# A helical minibinder against an Elizabethkingia N-acetyltransferase

The starting design is a helical minibinder of 87 residues, modelled against the strands and loops of a GNAT family N-acetyltransferase from Elizabethkingia. All structures and binding effects described here are predicted by computation, and none has been measured.

Target sequence: MHIQIVEKKDKDYSAIQQIYNEVRNEIPFLSEISDFKDALNGEAIYEAIADGETIAFISLWEPDNFIHYLFVSPLYQNKAIGLQLITYLSEVYGKPLGLKCLLENTNAVRFYKKNGFHEKYRGTSAEGEYIYFELQ

Starting design: MSIAIVAMVLVFVELTPELREAIRERFRELGLDVEALEEAFDIVDEIGDPDELYRRAKKAYAEASEEEKEAVRKLREVIKKVKEELQ

Predicted starting complex, target first:
Amino acid sequence: MHIQIVEKKDKDYSAIQQIYNEVRNEIPFLSEISDFKDALNGEAIYEAIADGETIAFISLWEPDNFIHYLFVSPLYQNKAIGLQLITYLSEVYGKPLGLKCLLENTNAVRFYKKNGFHEKYRGTSAEGEYIYFELQ
Amino acid sequence: MSIAIVAMVLVFVELTPELREAIRERFRELGLDVEALEEAFDIVDEIGDPDELYRRAKKAYAEASEEEKEAVRKLREVIKKVKEELQ
């Protein structure tokens, strides 16, 4: 599948909001986010584009190389799009890349372990218990 | 170098006593502001909650100038190298 990865420069968050809402329909323990402009404030944002349509996004807290959000449209799952976004960030910003993954999100935990992320520590957030993963 | 800039690169860092000392030594070697570093450590310790530290850091970074953002990028590399040397 051919995708383009672009840095988001505009203020239209409707595609990101739609992707997150669709993901939440399948993953009900994810918290509601009604305002992505606020949630992504201060973060670098990259979108995966297929046929002129945004199908995934990733956000980076650049000061700590921390991936805050990574979501792929449910219609485009199992096409390695999440991995392509992570690889792109590792090439542009370098390693290590870190992220927090909720323990309850077992599919995501398996994904990160399979793709070279290592558990560094665990903690508890308002959203639940998590693993801090690093790609080194 | 502002205290806020130093704190931004420490948000998701596990600051063991060993790592803190290694960062202090590198700041001394590079002529960076050790007083700002110590104040940033105090802020991290006083807030305690990484989520609250993150919320504050994001606001400051979004309001930061391009010069300040470049300083953050350079400081991130300093912290990265210190962590690599301890592994």
């Amino acid at each position: 599948m051919h995708i383009q990865i672009v840095e988001k420069k505009d203020k239209d968050y409707s595609a990101i909001q739609q992707i997150y809402n669709e993901v939440r329909n399948e993953i009900p323990f994810l918290s509601e986010i009604s305002d992505f402009k606020d949630a992504l404030n201060g973060e670098a944002i990259y979108e995966a584009i297929a046929d002129g349509e945004t199908i995934a996004f990733i956000s980076l807290w650049e000061p700590d190389n921390f991936i805050h959000y990574l979501f792929v449209s449910p219609l485009y799952q199992n096409k390695a799009i999440g991995l392509q976004l992570i690889t792109y960030l590792s090439e542009v910003y370098g390693k290590p890349l870190g992220l927090k993954c909720l323990l309850e999100n077992t599919n995501a935990v398996r994904f990160y372990k399979k793709n070279g992320f290592h558990e560094k520590y665990r903690g508890t957030s308002a959203e639940g218990e998590y693993i801090y993963f690093e790609l080194q | 170098m502002s205290i806020a800039i130093v704190a931004m690169v420490l948000v998701f860092v596990e600051l063991t006593p060993e790592l803190r000392e290694a960062i202090r030594e590198r700041f001394r070697e590079l002529g960076l502001d050790v007083e700002a570093l110590e104040e940033a450590f105090d802020i991290v310790d006083e807030i305690g909650d990484p989520d609250e530290l993150y919320r504050r850091a994001k606001k400051a970074y979004a309001e930061a100038s391009e010069e300040e953002k470049e300083a953050v990028r350079k400081l991130r590399e300093v912290i990265k190298k210190v962590k690599e040397e301890l592994q």

The binder's helix 4 gathers Tyr54, Ala57, Lys58 and Tyr61 around target Trp61, while its Asp51 and Lys58 form salt bridges with target Lys100 and Glu43. Binder Phe12 reaches from a loop into a largely aromatic patch, and helix 5 runs past target Glu62 and Pro63. Each candidate adds one binder mutation to the baseline, the best design so far.

## Helix 5 and the surface around target Trp61

The mutation p.Lys83Glu, in helix 5, is predicted to be advantageous. The lysine pairs with target Glu134, whereas the glutamate finds no lasting partner in this model. Losing a salt bridge does not explain the gain, but the candidate becomes the baseline.

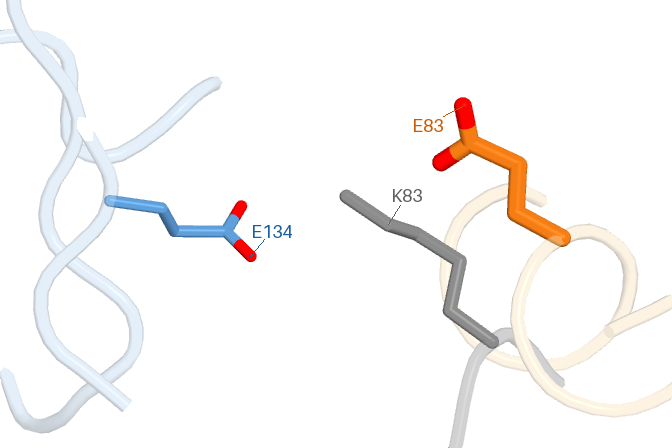
The site of p.Lys83Glu near target Glu134, with the old side chain in gray, the new one in orange and the target residue in blue. Only one of the repeated predictions is pictured each time, with dashes for its possible hydrogen bonds; the text counts only contacts that most of the models share.

With p.Phe12Val, in the loop after helix 1, predicted binding is reduced. Phenylalanine rests against target Trp61, Asp64, Phe66 and Lys100, and valine holds none of these contacts. It is probably too short to reach the patch, so Phe12 stays.

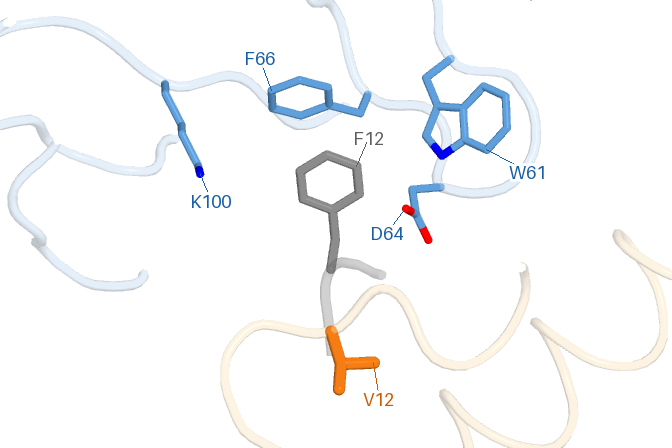
Binder p.Phe12Val with target Trp61, Asp64, Phe66 and Lys100.

In helix 4, p.Ala57Thr is expected to help. Both residues lie against target Trp61, which the larger threonine may cover more fully. The cause is uncertain because other contacts also move: binder Met8 and Arg76 settle against target Pro63 and Asn65, Phe12 leaves Trp61, and binder Asp51 approaches the like charge of target Glu127. Thr57 joins the baseline.

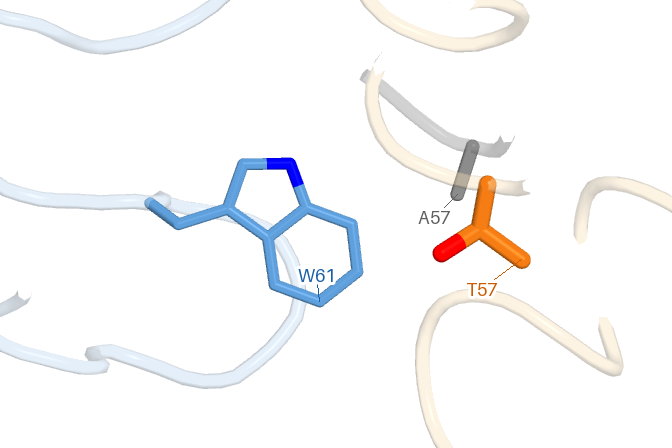
Binder p.Ala57Thr beside target Trp61.

## The chain ends and the rim at target Tyr121

Predicted binding is essentially unchanged by p.Ile3Ala, in helix 1. Neither side chain engages the target persistently, which suggests that the position lies outside the interface. The baseline keeps Ile3.

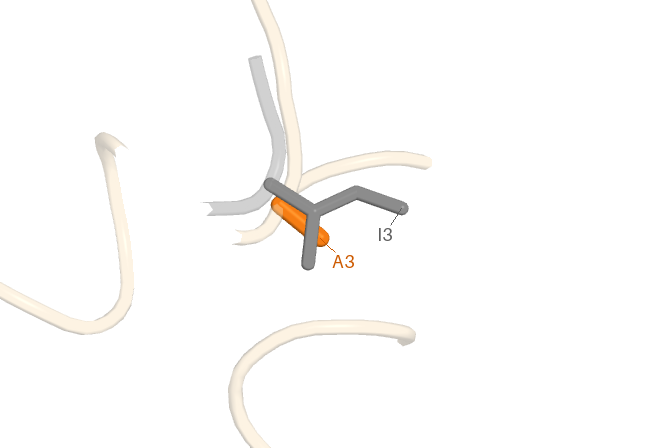
Binder p.Ile3Ala, with no target residue near enough to show.

At the C terminus, p.Gln87Arg is predicted to be tolerated, without benefit. Glutamine only grazes target Gln136, and arginine sits near the like charge of target Lys120. A mobile chain end may easily accommodate that repulsion. The mutation is not kept.

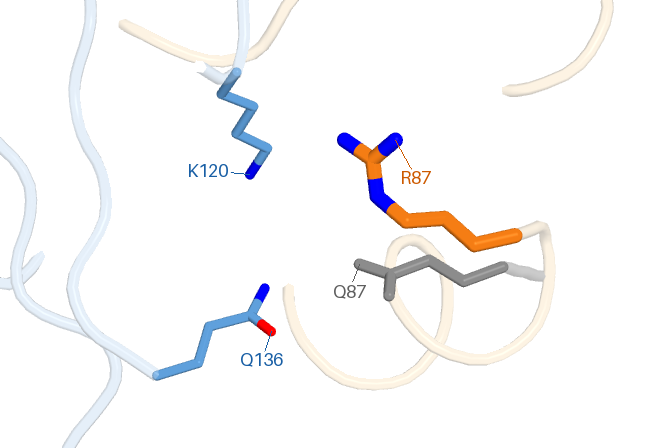
Binder p.Gln87Arg with target Lys120 and Gln136.

The loop mutation p.Glu14Leu leaves predicted binding about the same. Both side chains lean on target Tyr121, so this contact seems not to require a charge. Glu14 remains.

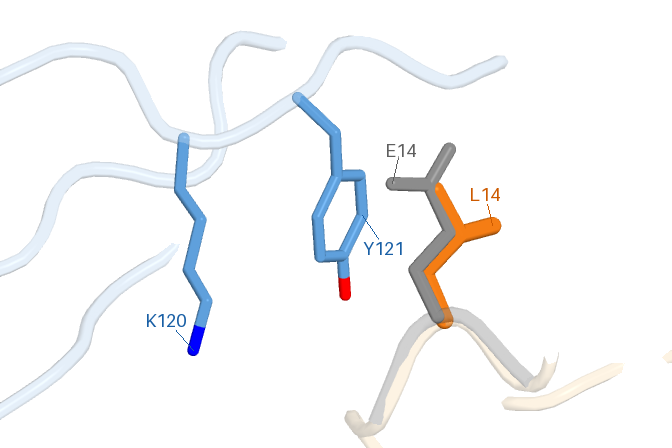
Binder p.Glu14Leu near target Lys120 and Tyr121.

## Helices 4 and 1

Near the start of helix 4, p.Asp51Lys is predicted to be severely damaging. Aspartate forms a salt bridge with target Lys100, while the lysine candidate cannot be placed reliably on the target. Turning an attraction into a repulsion is the likely cause, and nearby target Glu127 apparently does not compensate. Asp51 is retained.

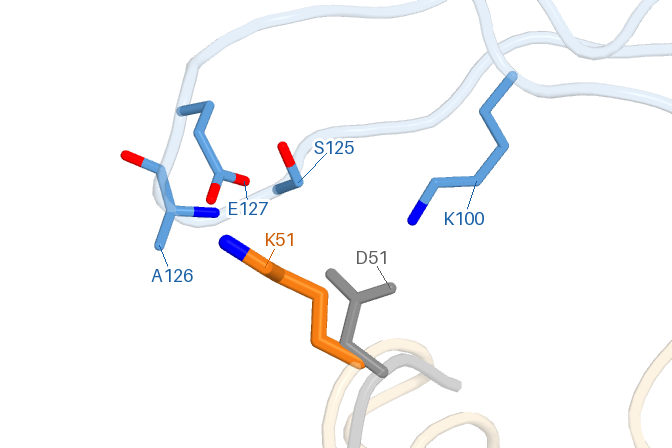
Binder p.Asp51Lys, laid onto the baseline pose, with target Lys100, Ser125, Ala126 and Glu127.

In helix 1, p.Val9Trp is expected neither to help nor to hurt. Valine only brushes target Pro63 and Asp64, whereas tryptophan presses against Asp64. Binder Asp49 and Pro50 gain contacts with target Ala126 and Ser125, but Met8 loses its packing and Phe12 its backbone hydrogen bond. These changes may cancel, and the baseline stands.

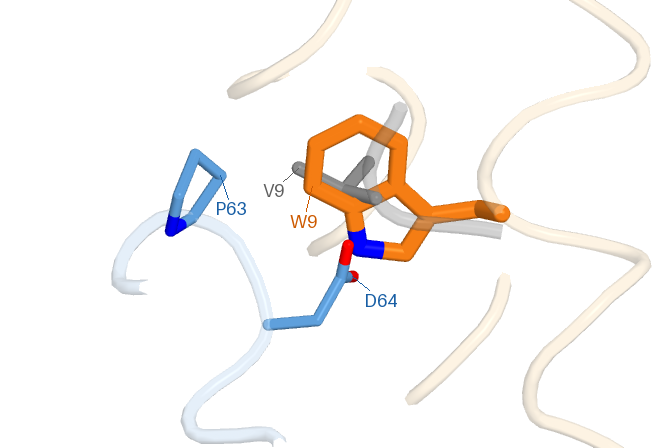
Binder p.Val9Trp beside target Pro63 and Asp64.

With p.Ala62Leu, in helix 4, predicted binding is greatly improved. Alanine scarcely reaches target Asn41 and Gly42, while leucine lies against both and against Trp61, plausibly filling space between that loop and the aromatic ring. The whole binder also shifts. Its Asp49 hydrogen-bonds to the backbone of target Ala126 and its Pro50 meets target Lys100, while Met8 leaves target Trp61 and Pro63 and Phe12 loses its backbone bond to Asp64. Leu62 is carried forward.

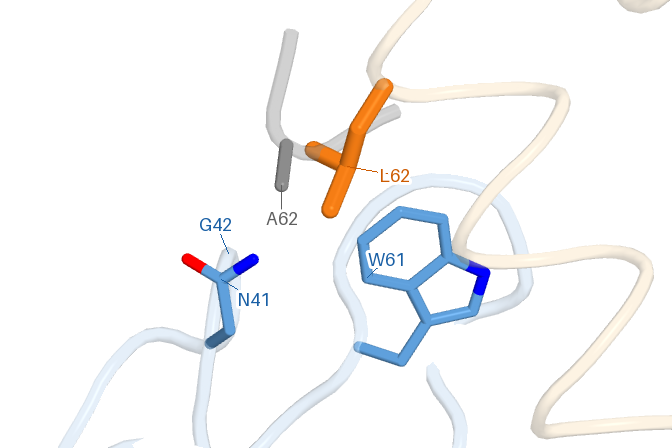
Binder p.Ala62Leu with target Asn41, Gly42 and Trp61.

On this baseline, p.Asp51Phe is expected to hurt. The ring nestles among target Phe66, Lys100, Tyr130 and Tyr132, but the salt bridge to Lys100 disappears and neighbouring binder Pro50 loses some packing. Added nonpolar contact appears to be a poor substitute for the charge pair, and Asp51 stays.

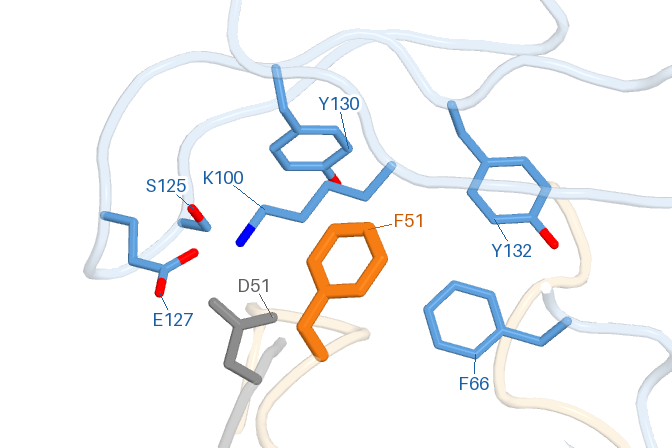
Binder p.Asp51Phe among target Phe66, Lys100, Tyr130 and Tyr132.

## The rim and the acidic target residues Glu43 and Asp64

Tried with Leu62 present, p.Glu14Leu again leaves predicted binding unchanged. Leucine still takes over the glutamate's contact with target Tyr121, with no evident advantage in the shifted pose. It is not adopted.

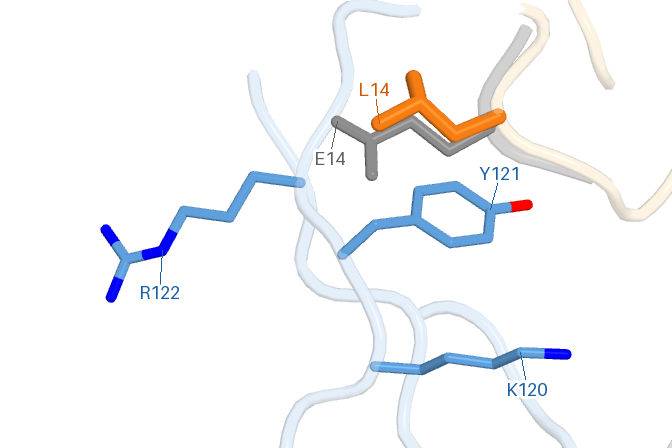
Binder p.Glu14Leu with target Lys120, Tyr121 and Arg122.

The helix 4 mutation p.Lys58Arg is predicted to be tolerated, with no gain. Arginine preserves the salt bridge to target Glu43 and the contact with Trp61, and hydrogen-bonds to the target backbone at Asp38 and Ala39 instead of Ala39 and Asn41. Either long, positive side chain seems to serve, and Lys58 is kept.

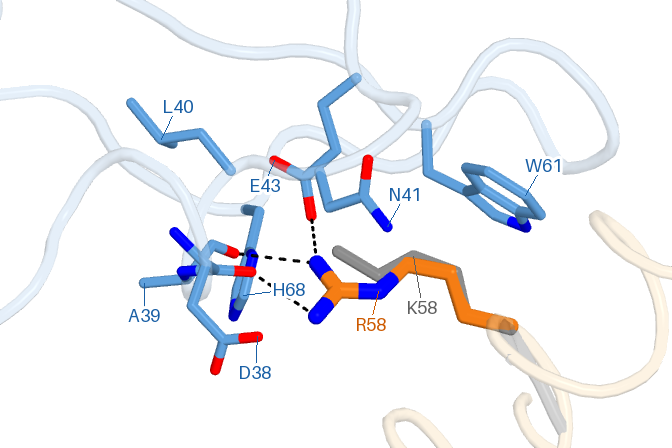
Binder p.Lys58Arg with target Asp38, Ala39, Asn41, Glu43 and Trp61.

In helix 5, p.Arg76Tyr makes little difference to predicted binding. A salt bridge with target Asp64 gives way to ring packing against Pro63 and Asp64, and binder Met8 returns to target Trp61. The exchange appears roughly even, so Arg76 remains.

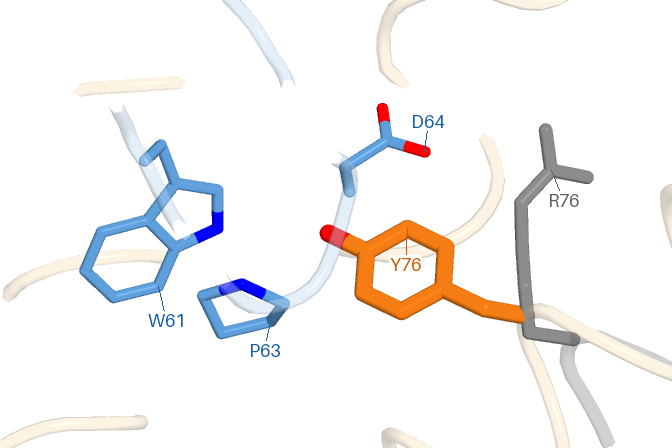
Binder p.Arg76Tyr near target Trp61, Pro63 and Asp64.

## The loop after helix 1 and the face of helix 4

The mutation p.Phe12Pro is predicted to be damaging. In this baseline phenylalanine sits against target Asp64, Phe66 and Tyr132, whereas proline only skims Asp64 and Tyr121. As with valine, loss of the aromatic ring is the probable cause, although proline may also constrain the loop. The candidate is set aside.

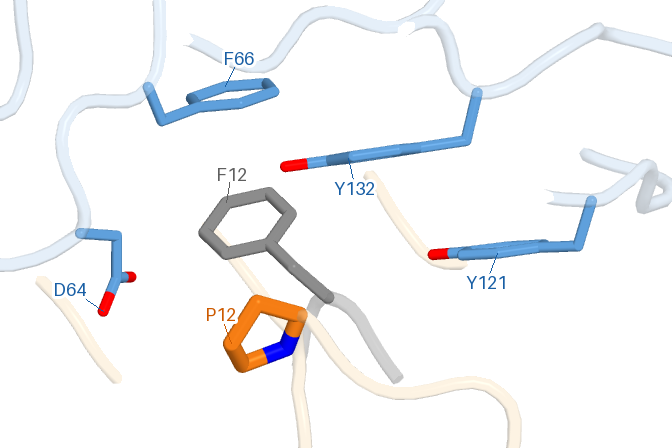
Binder p.Phe12Pro with target Asp64, Phe66, Tyr121 and Tyr132.

Predicted binding holds steady with p.Pro50Lys, at the start of helix 4. Proline touches target Lys100, Ser125 and Tyr130, and lysine keeps only Tyr130, which suggests that the other contacts contribute little. The baseline retains Pro50.

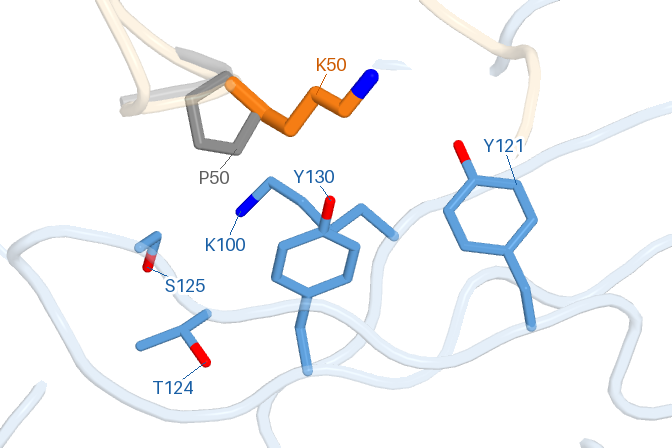
Binder p.Pro50Lys near target Lys100, Ser125 and Tyr130.

Back in the loop, p.Glu14Ile is expected to hurt. Isoleucine meets target Tyr121 just as glutamate and leucine do, so the contacts offer no explanation. Its branching next to the backbone may suit the loop less well. Glu14 stays.

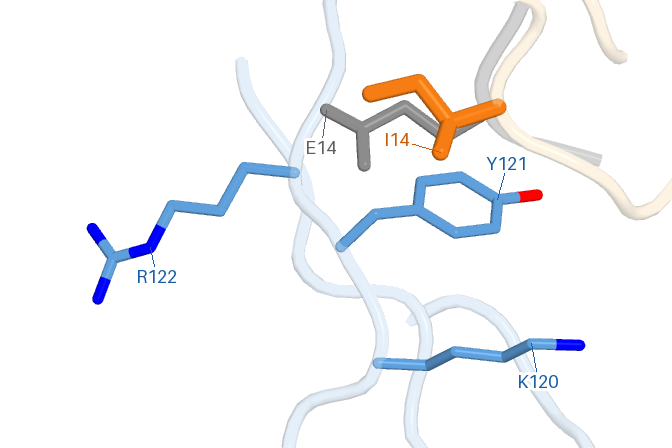
Binder p.Glu14Ile beside target Lys120, Tyr121 and Arg122.

With p.Lys58Tyr, predicted binding is sharply reduced. Lysine links target Glu43, Trp61 and the backbone of Ala39 and Asn41, while the tyrosine candidate yields no dependable bound arrangement. A bulky neutral ring presumably cannot replace the positive tip that lysine and arginine share. The baseline is unaltered.

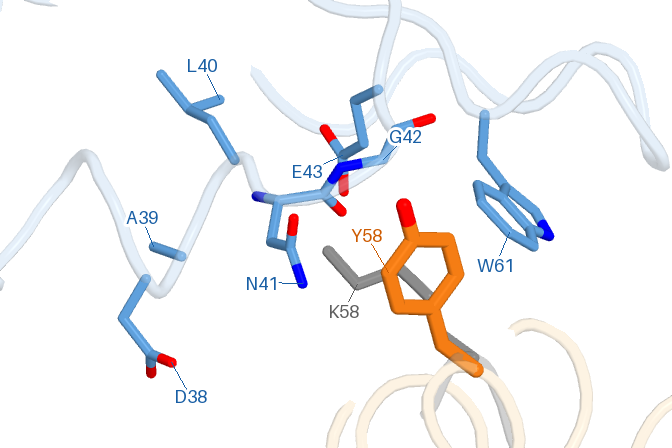
Binder p.Lys58Tyr, laid onto the baseline pose, with target Ala39, Asn41, Glu43 and Trp61.

The loop mutation p.Phe12Tyr is predicted to be tolerated, on a par with the baseline. Tyrosine keeps target Phe66 and Tyr132, trades Asp64 for Lys100, and adds a backbone hydrogen bond to Tyr121, while binder Pro50 loses touch with Lys100. This supports the inference that the aromatic ring is what matters here. Phe12 is retained.

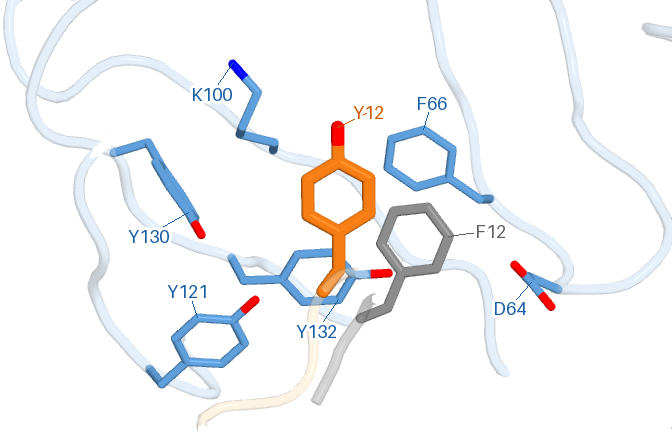
Binder p.Phe12Tyr with target Asp64, Phe66, Lys100, Tyr121 and Tyr132.

## The interface as a whole

The best design combines p.Ala57Thr, p.Ala62Leu and p.Lys83Glu. Its predicted binding is greatly improved over the start, and its interface is modelled with confidence. In this complex binder Glu83 forms a salt bridge with target Lys120, a pairing not seen when the mutation first enters.

Best design: MSIAIVAMVLVFVELTPELREAIRERFRELGLDVEALEEAFDIVDEIGDPDELYRRTKKAYLEASEEEKEAVRKLREVIKKVEEELQ

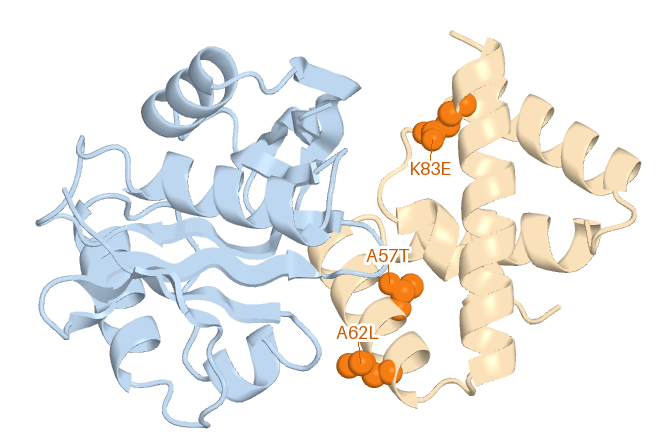
The whole complex, with the target in pale blue, the binder in pale orange and the side chains that differ from the start as orange spheres.

The predictions favor a binder whose helix 4 surrounds target Trp61 with Tyr54, Lys58, Tyr61 and Leu62, although the two tyrosines are never varied. Leucine is much preferred to alanine at binder position 62, and threonine is preferred to alanine at 57. Complementary charges flank this core: an acid at 51 for target Lys100, and lysine or arginine at 58 for target Glu43 and the nearby backbone. An aromatic ring at binder position 12 suits target Phe66 and Tyr132, and glutamate is favored over lysine at 83.

Binder positions 3, 9, 50, 76 and 87 accept the substitutions tried, and 14 accepts leucine, all without predicted gain. The models argue against isoleucine at 14, against valine or proline at 12, and above all against giving up the matching charge at 51 or 58.